The starting design was a 122-residue nanobody, modelled against the UPF0102 protein A2Z12_06245 from unclassified Actinomycetota.

Target sequence: MQASRRHLGAVGESVALGFLSRRGARLVARNLACPCGEIDLLVSVDGLLVAVEVKTRVGGDPADQFTVAKQRAMREAAASLHPRPDRVDLVTVRFDRSGATMRWIRSVL

Starting nanobody: QVQLQESGGGLVQPGGSLTLSCAASGYTFSDYSMGWFRQAPGKENEGVAAITRSGVITTYADSVKGRFTISRDNAKDTVYLRMNSLKPEDTAIYYCASKRRDFTLRREMDYWGQGTQVTVSS

Co-folded model of the target and the binder:
């Protein structure tokens, strides 16, 4: 079960990166572990450096997983980078029988 | 065989400067993020600075921000830590470490160097 969740998360991040890339994003770094947290994706898009949290779920709304505690950890992690990201976004990946549905929610922090 | 070899440590007075170097061999250096870690006597190993594979993004521990600078030269397979305004509490064995793809300041690194001693004392 835990292995399936890690595999799902990794697949979701790759899908999210593809989605963002088609919208003009260029990958800068992936899975950055910082002293106070982790950043799933760091991309350059529209002249901005953007930290992206990816939440993946089968069936349910992935946005429910972006808790207040996770938001605080993400804010602190982003602030630790040089250069500092211009904003933090959320990408949700919902898998169902027909494939993946992605939503890009800008400036969630 | 993968080897990470630190150099440049030594004895320095408070307020002084040192630059540590870490030469890498045995793997494709540009595929790895790099970090500097330190361990003082009786304390846990702590992350000091990290740099992404391309060198675009760096991260620093709060205790060293503004004083230390991490950099890398992928043509020379070398990562550096320039340490300015050194304090006695910076005294430690400093280790370079590498992680494939993305970097981390946690002790989950793929490879570790042997360490170099830095002593800040008057």
């Amino acid at each position: 079960m835990q292995a399936s969740r890690r595999h799902l998360g990794a697949v979701g991040e790759s899908v999210a990166l593809g989605f963002l890339s088609r919208r003009g994003a260029r990958l800068v770094a992936r899975n950055l572990a910082c002293p106070c947290g982790e950043i799933d994706l760091l991309v350059s898009v529209d002249g901005l450096l953007v930290a992206v949290e990816v939440k993946t779920r089968v069936g349910g709304d992935p946005a429910d997983q972006f808790t207040v505690a996770k938001q605080r950890a993400m804010r602190e992690a982003a602030a630790s980078l040089h250069p500092r990201p211009d904003r933090v976004d959320l990408v949700t990946v919902r898998f169902d029988r027909s494939g993946a549905t992605m939503r890009w929610i800008r400036s969630v922090l | 065989q993968v080897q990470l070899q630190e150099s440049g440590g030594g004895l320095v007075q408070p307020g002084g400067s040192l630059t540590l170097s870490c030469a890498a061999s045995g793997y494709t250096f540009s595929d790895y993020s790099m970090g500097w870690f330190r361990q003082a006597p009786g304390k846990e190993n702590e992350g000091v600075a990290a740099i992404t594979r391309s060198g675009v993004i760096t991260t620093y521990a709060d205790s060293v921000k503004g004083r230390f600078t991490i950099s890398r030269d992928n043509a020379k397979d070398t990562v550096y830590l320039r340490m300015n305004s050194l304090k006695p509490e910076d005294t430690a064995i400093y280790y370079c470490a590498s992680k494939r793809r993305d970097f981390t300041l946690r002790r989950e690194m793929d490879y570790w160097g042997q360490g170099t001693q830095v002593t800040v004392s008057s």

Residues are numbered sequentially along each chain. The nanobody sat on the target through two loops. In CDR2, I57 nestled among the target's V28, L42, L81 and P83, while T58 made a backbone hydrogen bond with target H82. In CDR3, D102 rested against target N31, F103 lay on L32 and paired its backbone with A33, and L105 covered P35. All structures and binding changes here were computed, and none was confirmed by measurement.

## Round 1: Position 58

Changing T to Y at position 58, in CDR2, reduced predicted binding. Threonine had paired its backbone with target H82, but the tyrosine variant could not be placed reliably. A large ring may fit poorly where two backbones come so close.

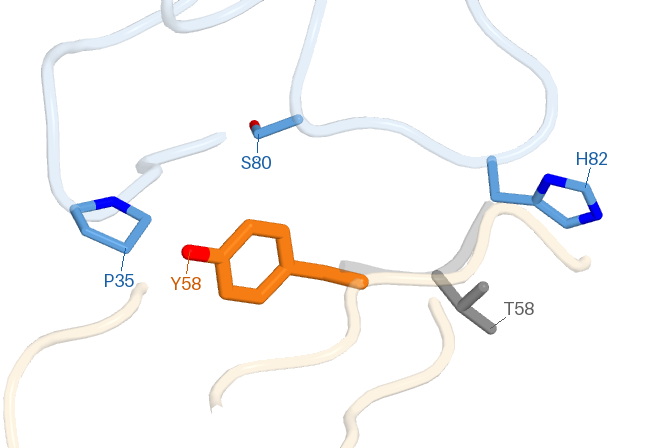
T to Y at position 58, with the old side chain in gray, the new one in orange and target P35, S80 and H82 in blue. Dashes in these pictures mark polar contacts in a single prediction; a bond that most other predictions lack is treated as absent in the text.

## Round 2: Position 105

In silico, L to I at position 105, in CDR3, gave affinity on par with the starting design. Isoleucine kept leucine's contact with target P35, reached C34 and made a backbone hydrogen bond with A33. These additions brought no clear benefit, so leucine stayed.

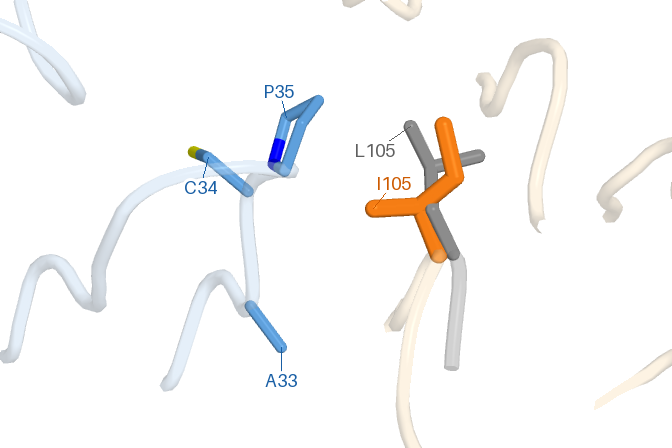
L to I at position 105, beside target A33, C34 and P35.

## Round 3: Position 29

Against the starting design, F to S at position 29 likely tied on predicted binding. Neither residue at this CDR1 position made lasting contact with the target, which probably explains why losing the ring mattered so little. The substitution was not kept.

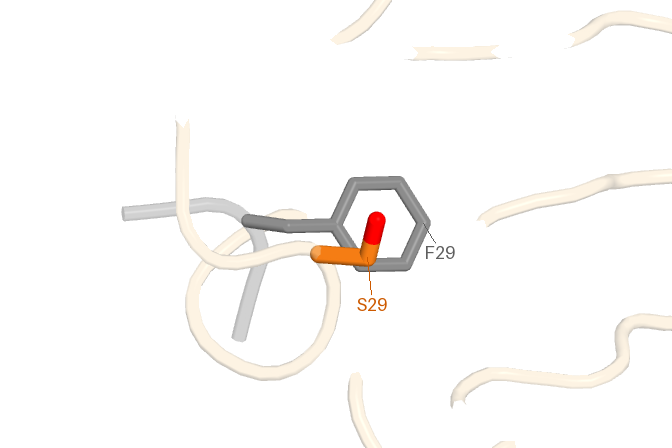
F to S at position 29, with no target residue near enough to show.

## Round 4: Position 105

With L to D at position 105, computed affinity was maintained. Aspartate gave up target P35 and only grazed R6 as the nanobody shifted. Binder F103 lost its hold on target L32 and A33, while binder T52 settled against L32 and T59 against C34. The gains may have offset the losses, and the starting design stayed.

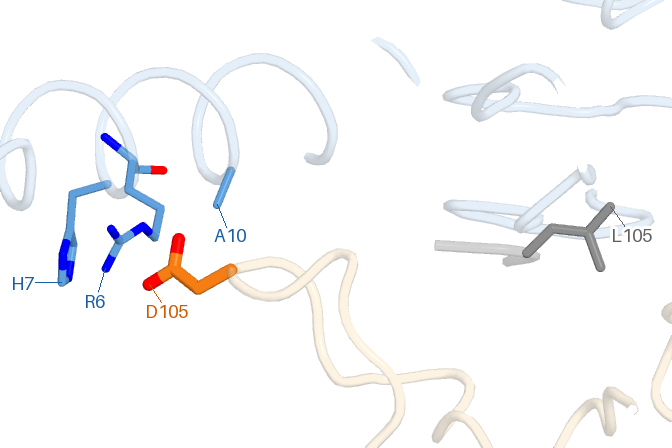
L to D at position 105 near target R6, H7 and A10, with the old binder overlaid on the new pose.

## Round 5: Position 57

Under I to R at position 57, modelled binding was worse. Isoleucine had occupied the greasy patch of target V28, L42, L81 and P83, and with arginine no convincing arrangement emerged. Burying a charge among those side chains would probably be costly.

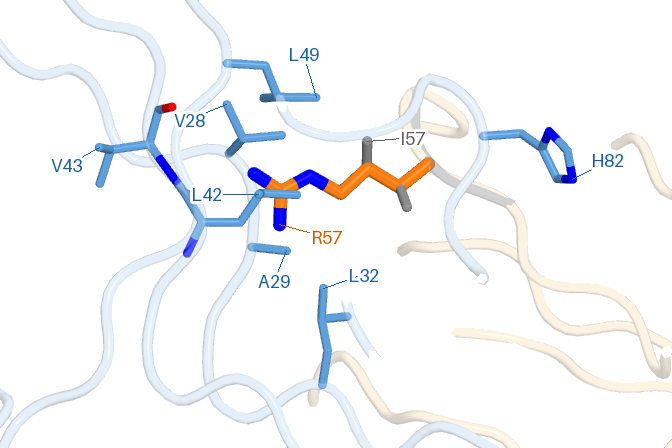
I to R at position 57, overlaid on the earlier pose, among target residues including V28, L42 and L49.

## Round 6: Position 102

What D to P at position 102 did, basically, was reduce predicted binding. Aspartate had leaned on target N31, whereas the proline variant had no dependable placement. Proline restricts the backbone and lacks an amide hydrogen, so it may have distorted CDR3 just where the loop met the target.

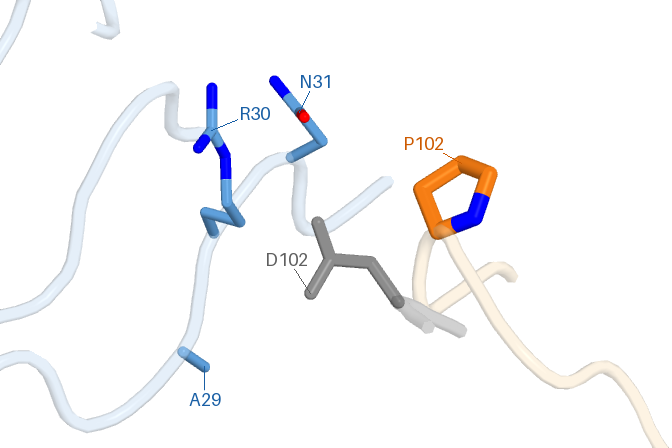
D to P at position 102, beside target A29, R30 and N31.

## Round 7: Position 57

With I to Y at position 57, computed affinity declined relative to the starting design. Isoleucine's fit against target V28, L42, L81 and P83 gave way to an uncertain pose. Together with the arginine result, this suggests that the patch suits a compact, nonpolar side chain here.

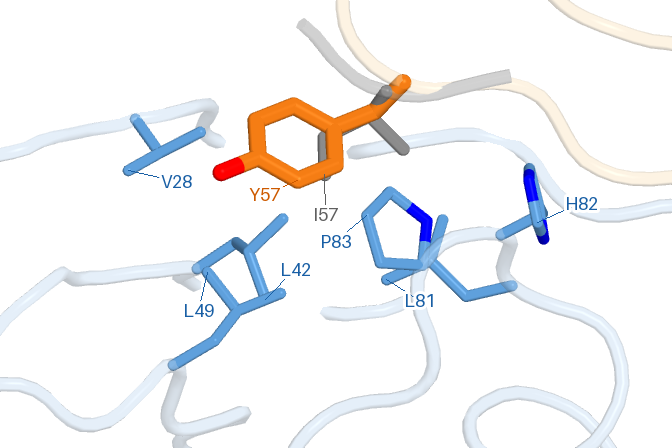
I to Y at position 57, among target residues including V28, L42, L81 and P83.

## Round 8: Position 58

Against the starting design, T to I at position 58 likely lost on predicted binding. The model was too uncertain to say whether the backbone bond to target H82 survived. Isoleucine branches as threonine does, so its extra bulk or missing hydroxyl may have been the trouble.

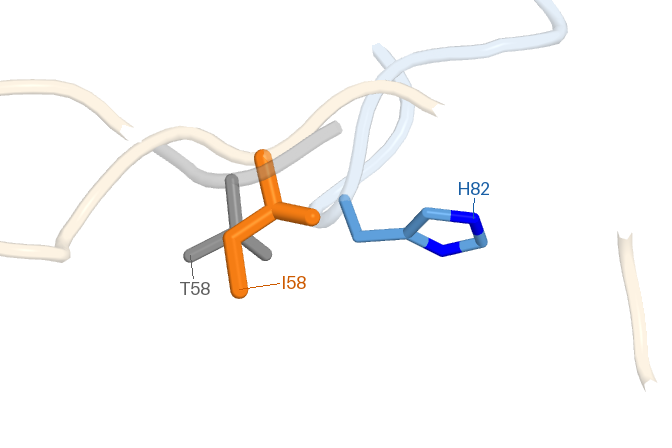
T to I at position 58, next to target H82.

## Round 9: Position 56

With V to F at position 56, in CDR2, predicted affinity increased. Valine had only brushed target H82 and P83, while phenylalanine lay against V28 and P83. The ring probably helped by covering nonpolar surface beyond valine's reach. Binder R107 also gained a salt bridge with target E38. This became the best design so far.

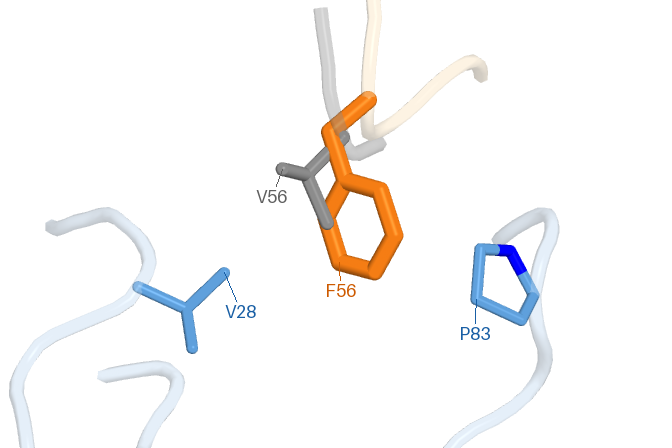
V to F at position 56, with target V28 and P83.

## Round 10: Position 105

Under L to I at position 105, now alongside F56, modelled binding was essentially unaffected. Isoleucine again added contact with target C34 and a backbone bond with A33 to the existing P35 contact. The richer contacts did not translate into an advantage, and leucine remained.

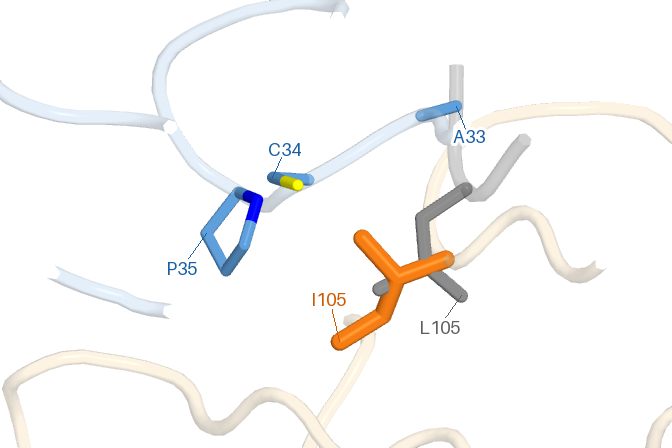
L to I at position 105, with target A33, C34 and P35.

## Round 11: Position 58

Changing T to S at position 58 left predicted binding about where it was. Serine preserved the backbone bond with target H82. It is small and keeps the hydroxyl, and threonine's methyl group seemed dispensable in this design. With nothing gained, threonine stayed.

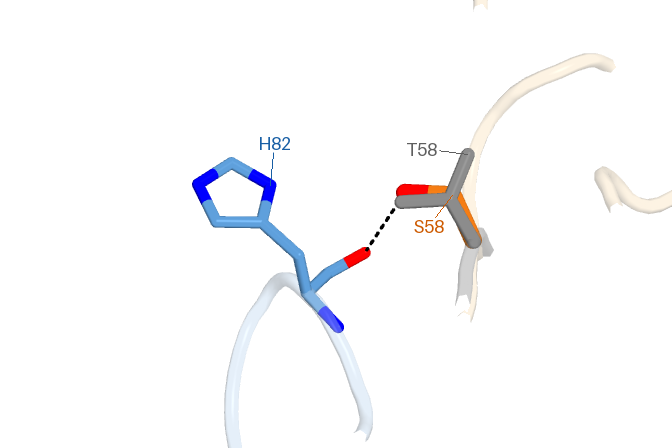
T to S at position 58, beside target H82.

## Round 12: Position 106

In silico, R to H at position 106, in CDR3, was on par with the best design so far. Arginine had touched target C36 and hydrogen-bonded to its backbone. The shorter histidine sat against A33 instead, and binder R107 lost its salt bridge with E38. The contacts do not explain why this cost so little. Arginine was retained.

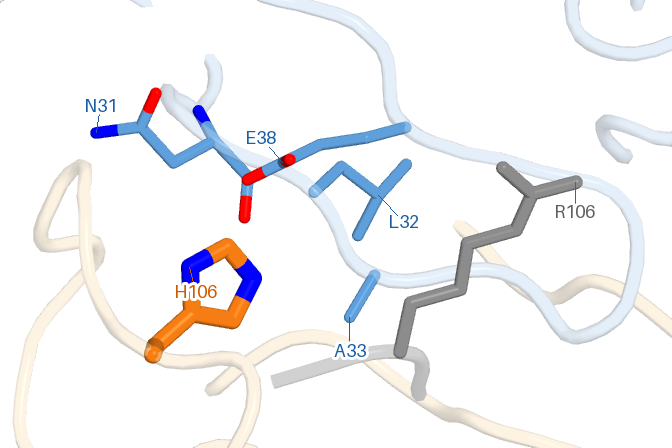
R to H at position 106 near target N31, L32, A33 and E38, with the old binder overlaid on the new pose.

## Round 13: Position 52

Against the best design so far, T to N at position 52 likely won on predicted binding. Threonine had scarcely reached target A29 and L32, whereas asparagine hydrogen-bonded to the backbone of V28. Its longer amide side chain may have helped seat CDR2 against that strand. Binder F56 also picked up target L49, and binder D102 gained packing and a hydrogen bond with N31. N52 was carried forward with F56.

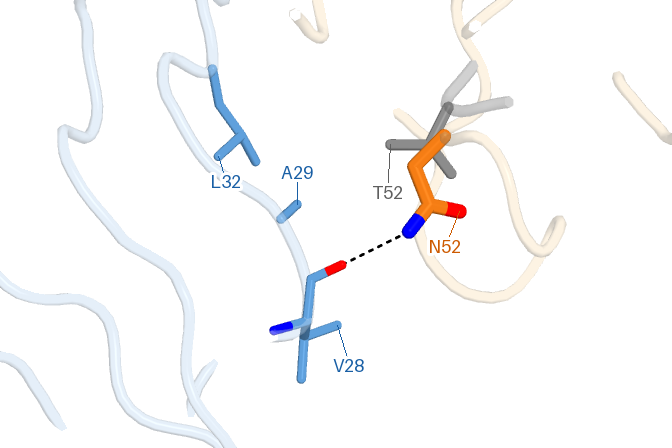
T to N at position 52, with target V28, A29 and L32.

## Round 14: Position 105

With L to I at position 105, now alongside N52 and F56, predicted affinity increased greatly. Here leucine already had both the backbone bond to target A33 and the P35 contact. Isoleucine kept them and added C34, while binder F103 gained contact with target L81.

The same substitution had tied twice with the same local contacts, so those alone cannot explain the jump. Perhaps N52 had seated the nanobody so that isoleucine's branching could improve the fit of the wider loop. I105 joined the best design so far.

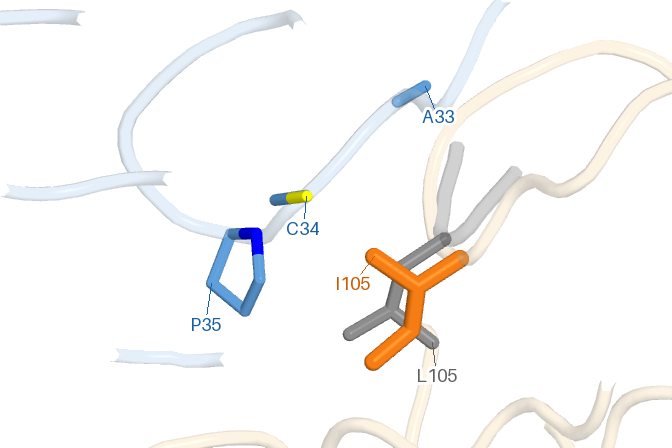
L to I at position 105, next to target A33, C34 and P35.

## Round 15: Position 58

Under T to S at position 58, modelled binding was worse this time. Serine kept the backbone pairing with target H82 and added a further hydrogen bond to it, and binder Y60 paired with the backbone of S80. Binder F56 traded target L49 for V28, however, while N52 and I57 both lost V28. The smaller residue may have let CDR2 slip from the position that N52 favored. Threonine stayed.

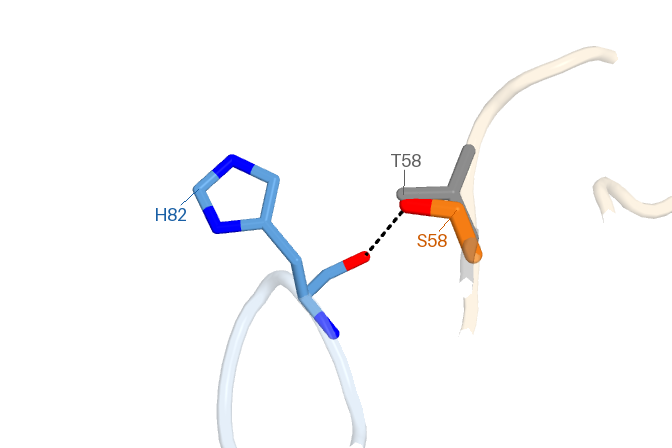
T to S at position 58, with target H82.

## Round 16: Position 102

What D to W at position 102 did was reduce predicted binding. Tryptophan preserved the packing and hydrogen bond with target N31, but could not replace the salt bridge that aspartate by now made with R30. Binder F103 also lost its backbone bond to R30. Bulk was apparently no substitute for negative charge.

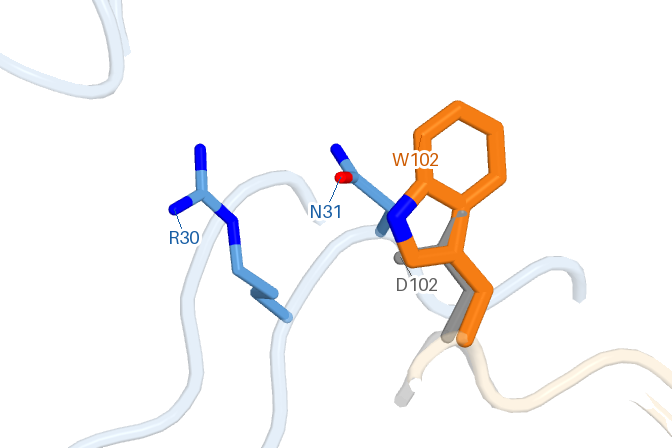
D to W at position 102, beside target R30 and N31.

## Round 17: Position 102

With D to S at position 102, computed affinity declined relative to the best design so far. Serine only skimmed target R30 and N31, giving up aspartate's salt bridge and hydrogen bond, and binder F103 again lost its backbone bond to R30. Large and small neutral residues had both fallen short, which points to the charge. Aspartate stayed.

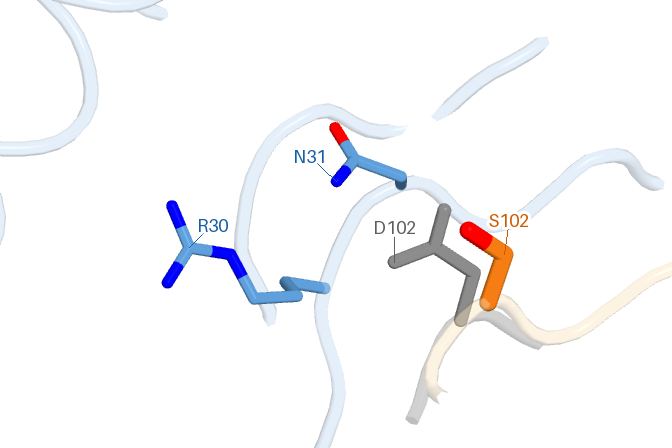
D to S at position 102, beside target R30 and N31.

## What the predictions favor

The best design overall came from round 14 and carried T to N at position 52, V to F at position 56 and L to I at position 105. It was predicted to bind far better than the start, though its modelled interface was only moderately certain.

Final nanobody: QVQLQESGGGLVQPGGSLTLSCAASGYTFSDYSMGWFRQAPGKENEGVAAINRSGFITTYADSVKGRFTISRDNAKDTVYLRMNSLKPEDTAIYYCASKRRDFTIRREMDYWGQGTQVTVSS

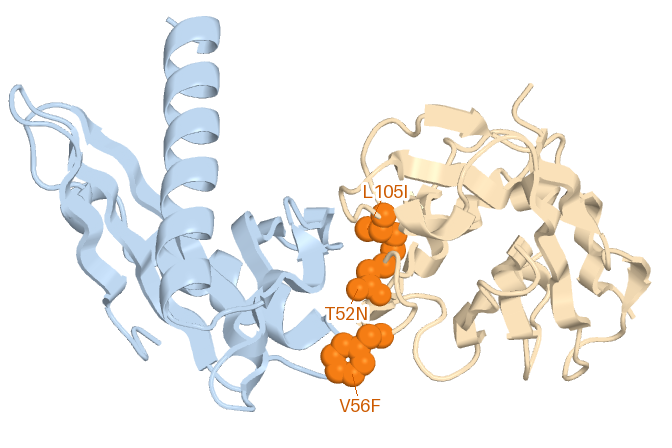
The final complex, with the target in pale blue, the binder in pale orange and side chains that differ from the start as orange spheres.

In CDR2, the predictions favor covering the target's nonpolar patch of V28, L42, L49 and P83 with an aromatic ring at binder position 56 and a compact aliphatic residue at 57. Around that patch, they favor asparagine at 52 to reach the backbone of target V28, and threonine at 58 for the pairing with H82.

In CDR3, they favor a loop that hydrogen-bonds along the target's backbone from R30 to C34. That means an acidic residue at binder position 102 facing R30 and, with N52 and F56 present, isoleucine at 105 against C34 and P35. Binder F103 covered target L32 and L81 but was never varied. Binder R106 ended in a salt bridge with E38, although histidine had tied there earlier.

The predictions argue against arginine or tyrosine at 57, larger residues at 58, and proline or other neutral replacements at 102. Serine at 58 is also best avoided in the final interface. Both it and isoleucine at 105 changed outcome as the design changed, so a tie is worth retesting once other positions have been altered.